# Side-chain substitutions in a minibinder against a DUF6314 protein

The target is a DUF6314 domain-containing protein from Actinomycetes, possibly a single domain of it: MNTACGHPVCDLPAFLGGWWSLWRVISDPDGTRMGEFDGSGSFRAVDDVLVYEEQGTLRLGDYRGNAFRSLRYHVTGPGRAEVYFDYGGFFHTLDLRSGHCRTHHPCRDDLYQGEFGVADENRWWQRWVVSGPTKNHVLHTVFTRSDRIRVEGES

The starting design is a 79-residue minibinder: EIPFEVIYDPDDIEDDDEYLSGPNLINSKGETLIAAAYKNKKTGKVKFFVKTTDPGVSVPRLSLLADLLIAPYAPVKKQ

Folding the sequences together gives this model.
């Protein structure tokens, strides 16, 4: 049953392209906050690939520091992509034609279950539930379209 | 599938291994957590360097750092 209808996306590059403000919360299964990430991200077209990069400040318990990652979105059709890690490994599929998507990524004895929703042209979210023998946590990220780049010294 | 290796000794990072991504975190005691990906510019081999100076941190905790920012610690099941 699909009870989460979102804002449909058929032109994925047009929707994703540009700059986003990111807020990510990391929780254990009880809902207790383990950490958070506050940063910015961008999608830019390079040939037939959307290059995604994010950077910001990660807090995890008493630890904090700067963090960066990158992903590659290979657009495969209207509202659809295959997402790869920057080192080339396959991550997951994406289909936002209905504005909502469920996906997964199996990794050894762990399972990453993803859910994505588009609220409107300027806001979308991701939720990853990670379960396995030695880990159990939830990542929830909200993307809000930004009219500026987050850079050190812009306060 | 892209093969990769988890390394714990900084001496296993070779001259042609280029930093790709990953957090370097520090706590109030000055202890660090590192979970960084490197890619060799000649072979394309990927290494995940995982290190901590906090004696209370376990491998599952370091794997969480990799999940958050770079890639799952072991994105493909190995036999």
């Amino acid at each position: 049953m699909n009870t989460a209808c979102g804002h449909p996306v058929c032109d994925l590059p047009a929707f994703l392209g540009g700059w986003w403000s990111l807020w990510r919360v990391i929780s254990d299964p009880d809902g207790t906050r383990m950490g958070e990430f506050d940063g910015s991200g961008s999608f830019r077209a390079v040939d037939d690939v959307l290059v995604y990069e994010e950077q910001g400040t990660l807090r995890l318990g008493d630890y904090r520091g700067n963090a960066f990652r990158s992903l590659r979105y290979h657009v495969t059709g209207p509202g659809r992509a295959e997402v790869y890690f920057d080192y080339g490994g396959f991550f997951h599929t994406l289909d936002l034609r209905s504005g909502h998507c469920r996906t997964h990524h199996p990794c050894r004895d762990d399972l990453y279950q993803g859910e994505f929703g588009v609220a409107d042209e300027n806001r979308w979210w991701q939720r990853w539930v990670v379960s396995g023998p030695t880990k159990n946590h939830v990542l929830h990220t909200v993307f809000t379209r930004s009219d500026r780049i987050r850079v050190e010294g812009e306060s | 599938e892209i093969p990769f290796e988890v390394i714990y000794d900084p001496d296993d990072i070779e001259d042609d291994d280029e930093y790709l991504s990953g957090p370097n975190l520090i706590n109030s005691k000055g202890e660090t957590l590192i979970a960084a990906a490197y890619k060799n510019k000649k072979t394309g081999k990927v290494k995940f360097f995982v290190k901590t100076t906090d004696p209370g941190v376990s491998v599952p905790r370091l794997s969480l750092l990799a999940d958050l920012l770079i890639a799952p610690y072991a994105p493909v099941k190995k036999q």

The site lies mostly on the target's β-strands. The binder's second strand runs alongside target R64 to F68, its helix meets a hydrophobic patch around target L58 and L60, and the following loop reaches target F85 and Y112. All structures are computed, and each substitution's effect is judged from the predicted interface rather than measured.

## 1. Mutant N24L

Binder N24, in the second strand, only grazes target R64, G65 and N66. For the N24L variant, predicted binding deteriorates sharply. No reliable pose emerges, and the light original contacts do not explain so large a loss. The starting design remains the running best.

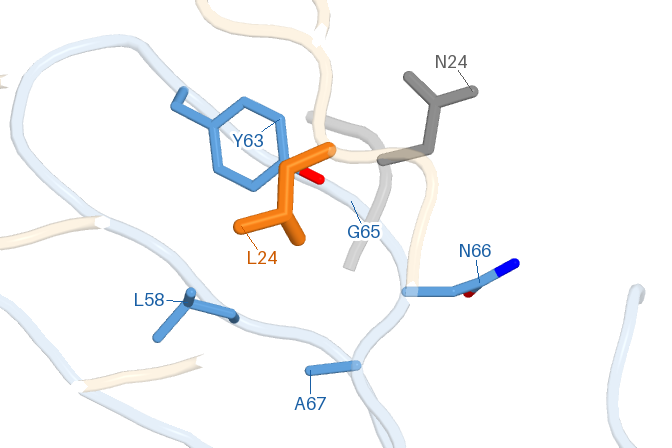
N24L near target G65, N66 and A67, with the old side chain gray, the new one orange and target residues blue. These views use one predicted model apiece and draw its polar contacts as dashes; only those that persist from model to model count as bonds in the text.

## 2. Mutant I2R/L20N

Binder I2, in a loop, rests against target Y87 and G88, while second-strand L20 meets target D86 and Y87. For I2R/L20N, the model expects binding to fall steeply, and neither is kept. The mutant cannot be placed with confidence. Losing hydrophobic cover around Y87 is a plausible cause, though either substitution could be responsible.

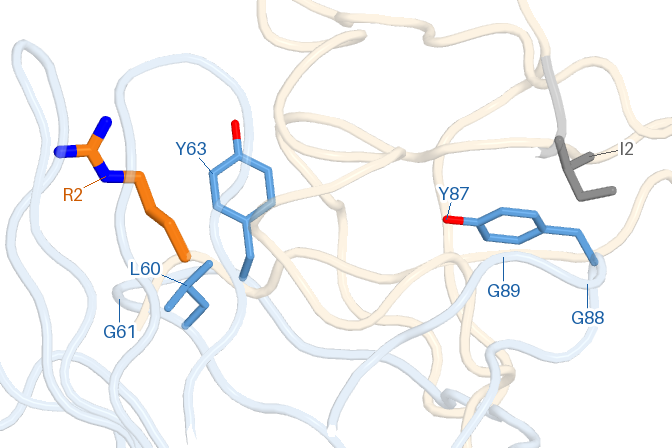
I2R, overlaid on the earlier pose, with target Y87, G88 and G89.

## 3. Mutant T32S/P72V

Binder T32, in the third strand, brushes target Y63, and loop residue P72 lies against target F85 and Y112. Compared with the running best, T32S/P72V is predicted to bind more weakly and is dropped. Its pose is uncertain. Proline may shape the loop to fit the aromatic rings, but its effect is not isolated.

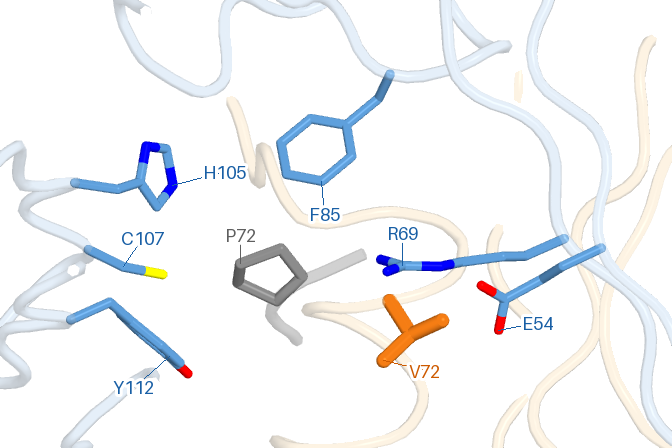
P72V, overlaid on the earlier pose, with target F85, H105 and Y112.

## 4. Mutant I70N

Binder I70, just beyond the helix, has marginal contact with target R69 and F85. For I70N, predicted binding is essentially unchanged, so isoleucine stays. Asparagine hydrogen-bonds to R69 and lies against F85. Elsewhere, binder N24 gains a backbone bond with target N66, while binder P60 leaves target T134, so gains and losses may cancel.

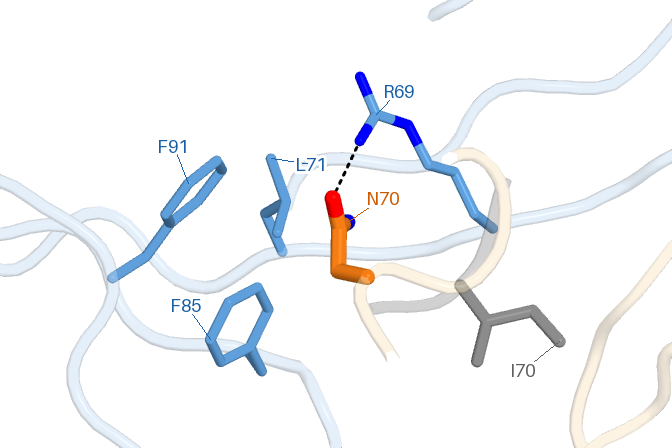
I70N with target R69, L71 and F85.

## 5. Mutant P23A

Binder P23, in the second strand, contacts target L58. For P23A, the model expects binding to rise greatly, making this the running best. Alanine sits against target A67, and binder N24 forms a backbone hydrogen bond with target N66, although binder P60 loses target T134. Proline restricts the backbone and lacks an amide hydrogen, so replacing it probably allows more regular strand pairing.

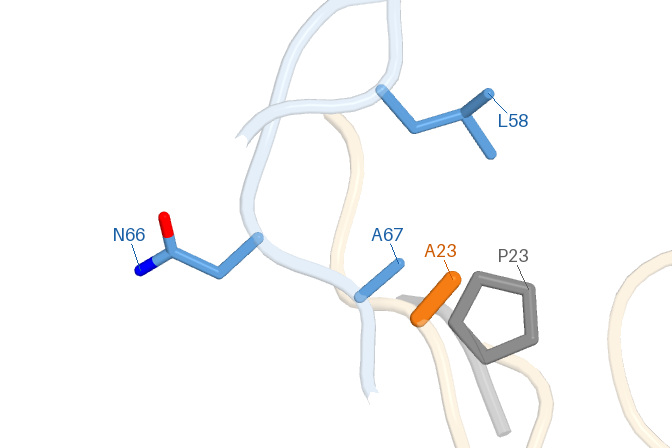
P23A with target L58, N66 and A67.

## 6. Mutant S21R

Binder S21, in the same strand, now touches target R69. Against the running best, S21R is predicted to bind more weakly and is rejected. Arginine contacts target F68 and R69 and forms a salt bridge with D86, but binder I70 loses target Y87. Crowding, or repulsion from R69, may outweigh the new ion pair.

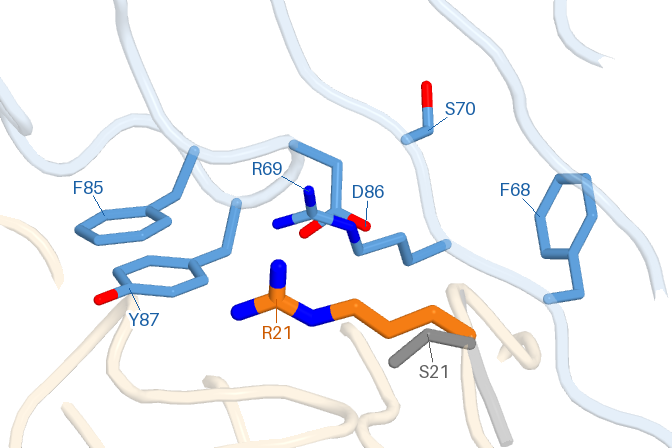
S21R with target F68, R69 and D86.

## 7. Mutant S28A

Binder loop residue S28 hydrogen-bonds to target D62. For S28A, modelled binding persists at about the same level, and serine stays. Alanine scarcely reaches D62, suggesting that the hydroxyl's bond contributes little.

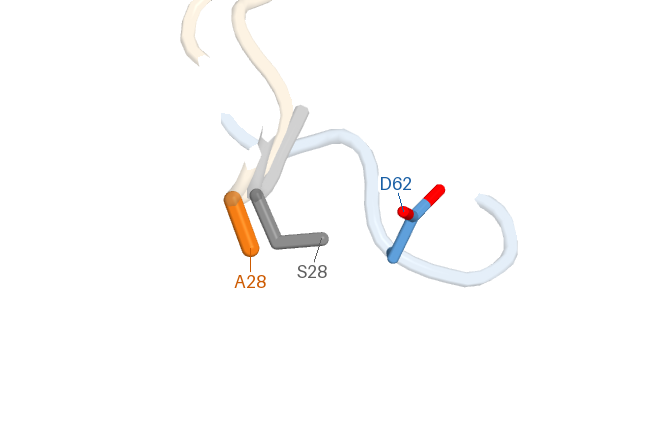
S28A with target D62.

## 8. Mutant N27Y/D54L

Binder N27, ending the second strand, and D54, in a loop, both hydrogen-bond to target Y63; N27 also touches target D62. For N27Y/D54L, the model expects binding to fall sharply, and the pair is discarded. Both new residues touch Y63 without bonding to it. Binder S28 also loses its bond to D62, and binder I70 its contact with target Y87. This polar cluster may suit bulky or greasy groups poorly, though the two effects cannot be separated.

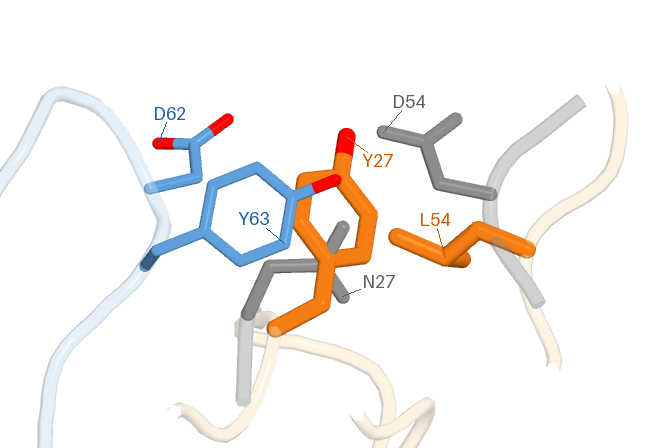
N27Y and D54L with target D62 and Y63.

## 9. Mutant I70N on the P23A background

In the running best, binder I70 leans on target Y87. Here I70N is predicted to bind more tightly, and it is carried forward. Asparagine hydrogen-bonds to target R69, D86 and the S70 backbone while contacting F85. Binder Y19 also gains target F68, and binder Y73 bonds to target H105. Since this substitution is neutral without P23A, the altered strand probably helps position the loop for these polar contacts.

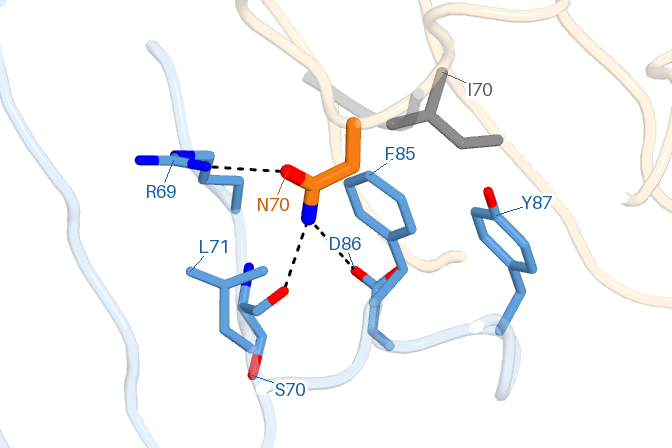
I70N with target R69, S70, F85 and D86.

## 10. Mutant N27I

Binder N27 touches target D62 and hydrogen-bonds to target Y63. For N27I, predicted binding deteriorates severely, so asparagine stays. No dependable pose is available, but a hydrophobic, β-branched side chain seems ill suited to this polar strand end.

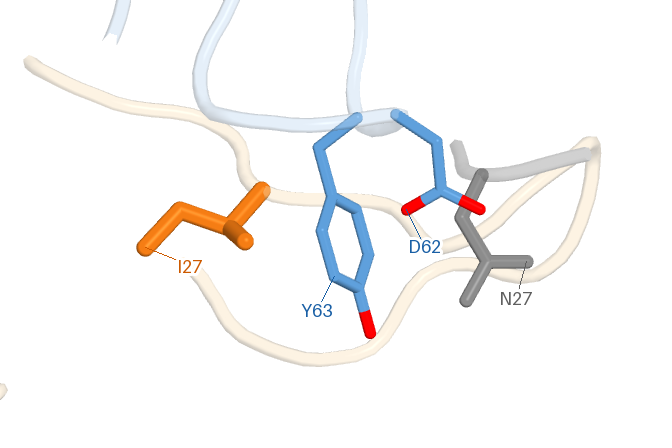
N27I, overlaid on the earlier pose, with target D62 and Y63.

## 11. Mutant E1D

The binder's terminal E1 lightly touches target R108. For E1D, the model expects binding to hold, and the running best stands. Aspartate forms a salt bridge with R108, which may be worth little at a mobile chain end.

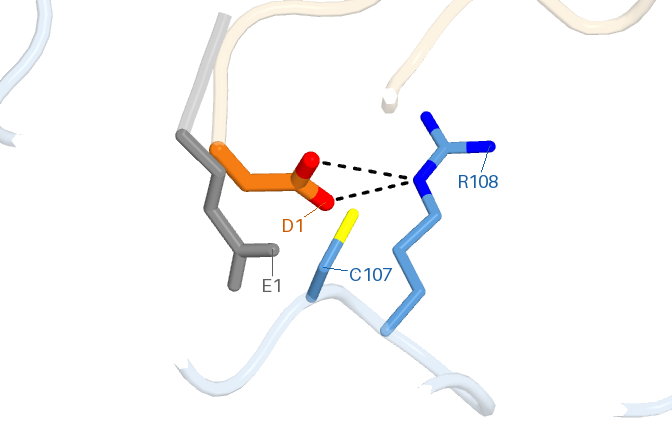
E1D with target C107 and R108.

## 12. Mutant F4I/Y19L

Binder loop residue F4 contacts target Y87, and second-strand Y19 contacts target F68. The F4I/Y19L variant is predicted to bind more tightly than the running best and replaces it. Both residues keep their partners. Binder I2 additionally reaches target G89, and binder V59 and S63 engage target T134. Smaller aliphatic groups may let the binder settle more closely, though neither substitution can be credited alone.

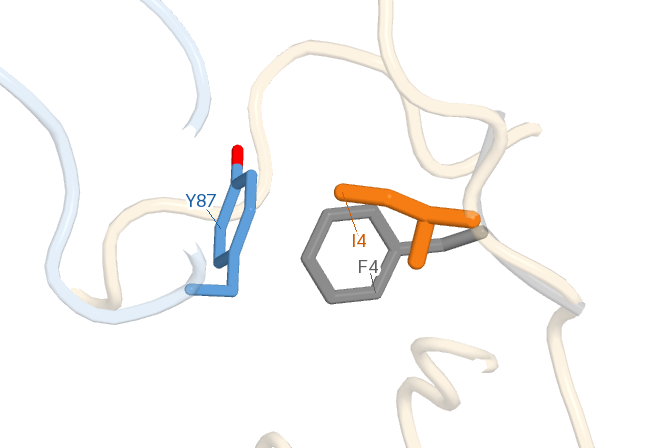
F4I with target Y87.

## 13. Mutant R61A/D67G

In the binder's helix, R61 lies against target L60, while D67 hydrogen-bonds to target Y112 and H137 and forms a salt bridge with K135. For R61A/D67G, computed binding deteriorates, and neither is retained. Alanine makes no lasting contact, and glycine only skims Y112 and K135. The lost polar bonds and glycine's tendency to loosen helices are likely causes, although R61A may contribute.

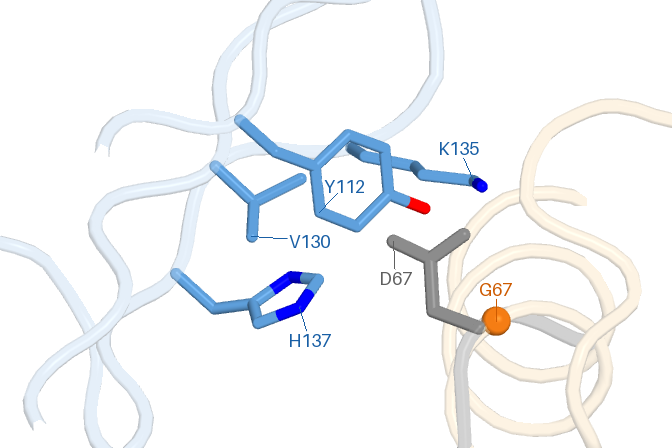
D67G with target Y112, K135 and H137.

## 14. Mutant I26A

Binder I26, in the second strand, pairs backbone to backbone with target R64. For I26A, the model expects binding to hold, and isoleucine stays. Alanine preserves the hydrogen bond, suggesting that the main chain does the work here.

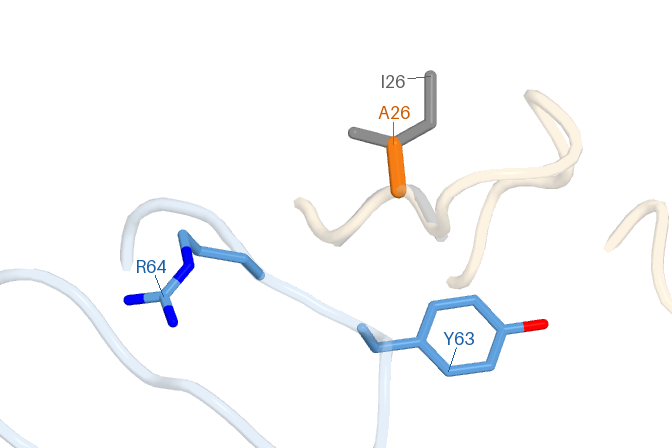
Binder I26A with target Y63 and R64.

## 15. Mutant E31K/D67H

Binder E31, in the third strand, grazes target Y63, while binder D67 engages target Y112, K135 and H137. E31K/D67H and the running best are predicted to bind about equally, so neither substitution is adopted. Lysine remains peripheral. Histidine loses the salt bridge but bonds to H137 and touches target Y112 and L139, so packing may compensate for the missing charge.

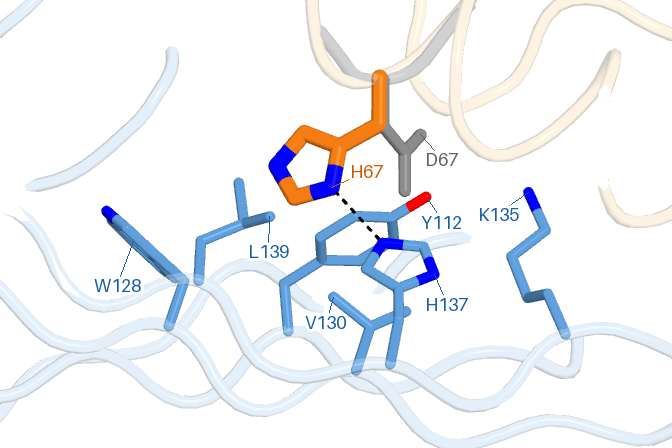
D67H with target Y112, H137 and L139.

## 16. Mutant R61V

Binder R61 reaches from the helix to target L60. For R61V, predicted binding persists much as before, and arginine stays. Valine hardly meets L60, but binder L64 now contacts it, perhaps making up the difference.

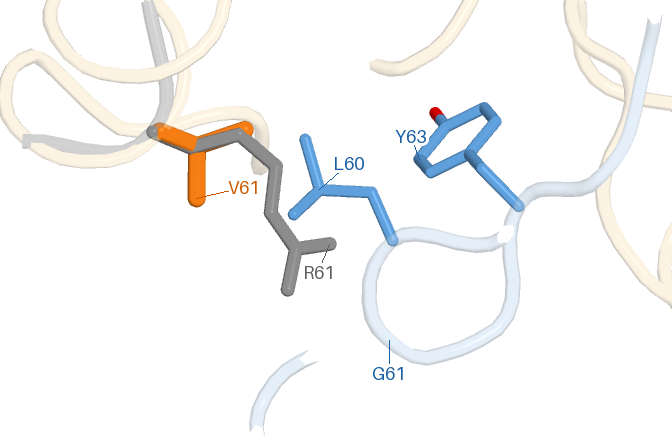
R61V with target L60, G61 and Y63.

## 17. Mutant N27E

Binder N27 lies beside target D62 and bonds to target Y63. For N27E, the model expects binding to hold, leaving the running best unchanged. Glutamate touches both but loses the bond and brings like charge near D62, which also loses its bonds to binder S28. New contacts from binder E31 and V57 to Y63 may compensate. Alongside N27I, this suggests that polarity or shape matters more than the particular bond.

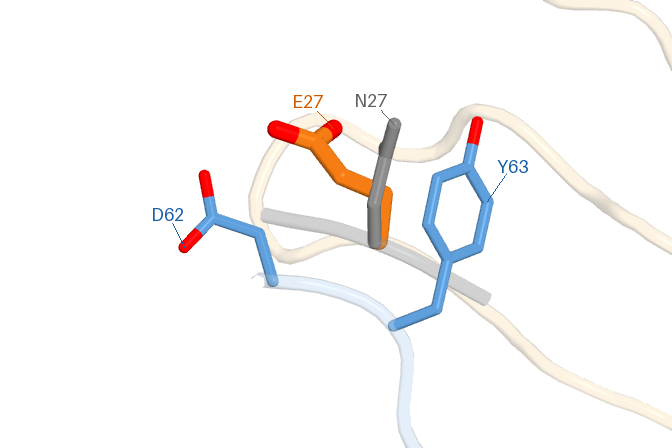
N27E with target D62 and Y63.

## What the predictions favor

The best design carries F4I, Y19L, P23A and I70N, and is predicted to bind far better than the start: EIPIEVIYDPDDIEDDDELLSGANLINSKGETLIAAAYKNKKTGKVKFFVKTTDPGVSVPRLSLLADLLNAPYAPVKKQ

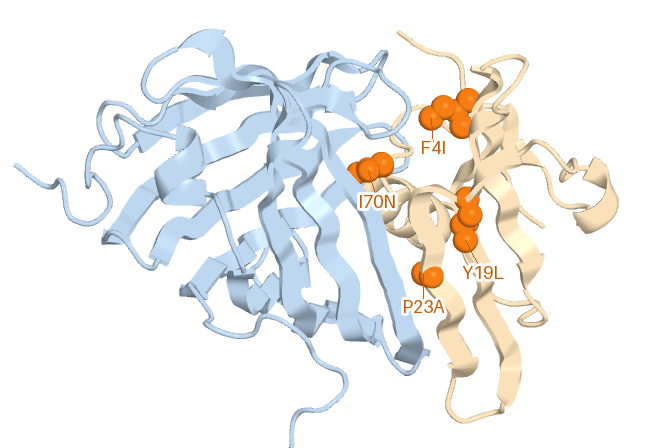
The final complex, with the target pale blue, the binder pale orange and side chains that differ from the start as orange spheres.

The predictions favor a binder strand whose backbone at positions 22, 24 and 26 pairs with target F68, N66 and R64, with alanine at 23 and asparagine at 24. Given that strand, they prefer asparagine at binder position 70, facing target R69 and S70. Aliphatic residues at binder positions 2, 4, 19 and 20 suit target Y87 and F68, although they are tested only in pairs. Binder L25, L64 and L68 cover the hydrophobic patch but are never varied.

Binder position 27 appears to need a polar residue such as asparagine or glutamate, and position 67 one that reaches target Y112 and H137, such as aspartate or histidine. Binder positions 1, 26, 28 and 61 tolerate the single substitutions tried, and added salt bridges bring no predicted gain. The predictions argue against proline at 23, leucine at 24, isoleucine at 27 and arginine at 21. On the weaker evidence of paired substitutions, they also discourage glycine at 67 and the replacement of binder D54 or P72.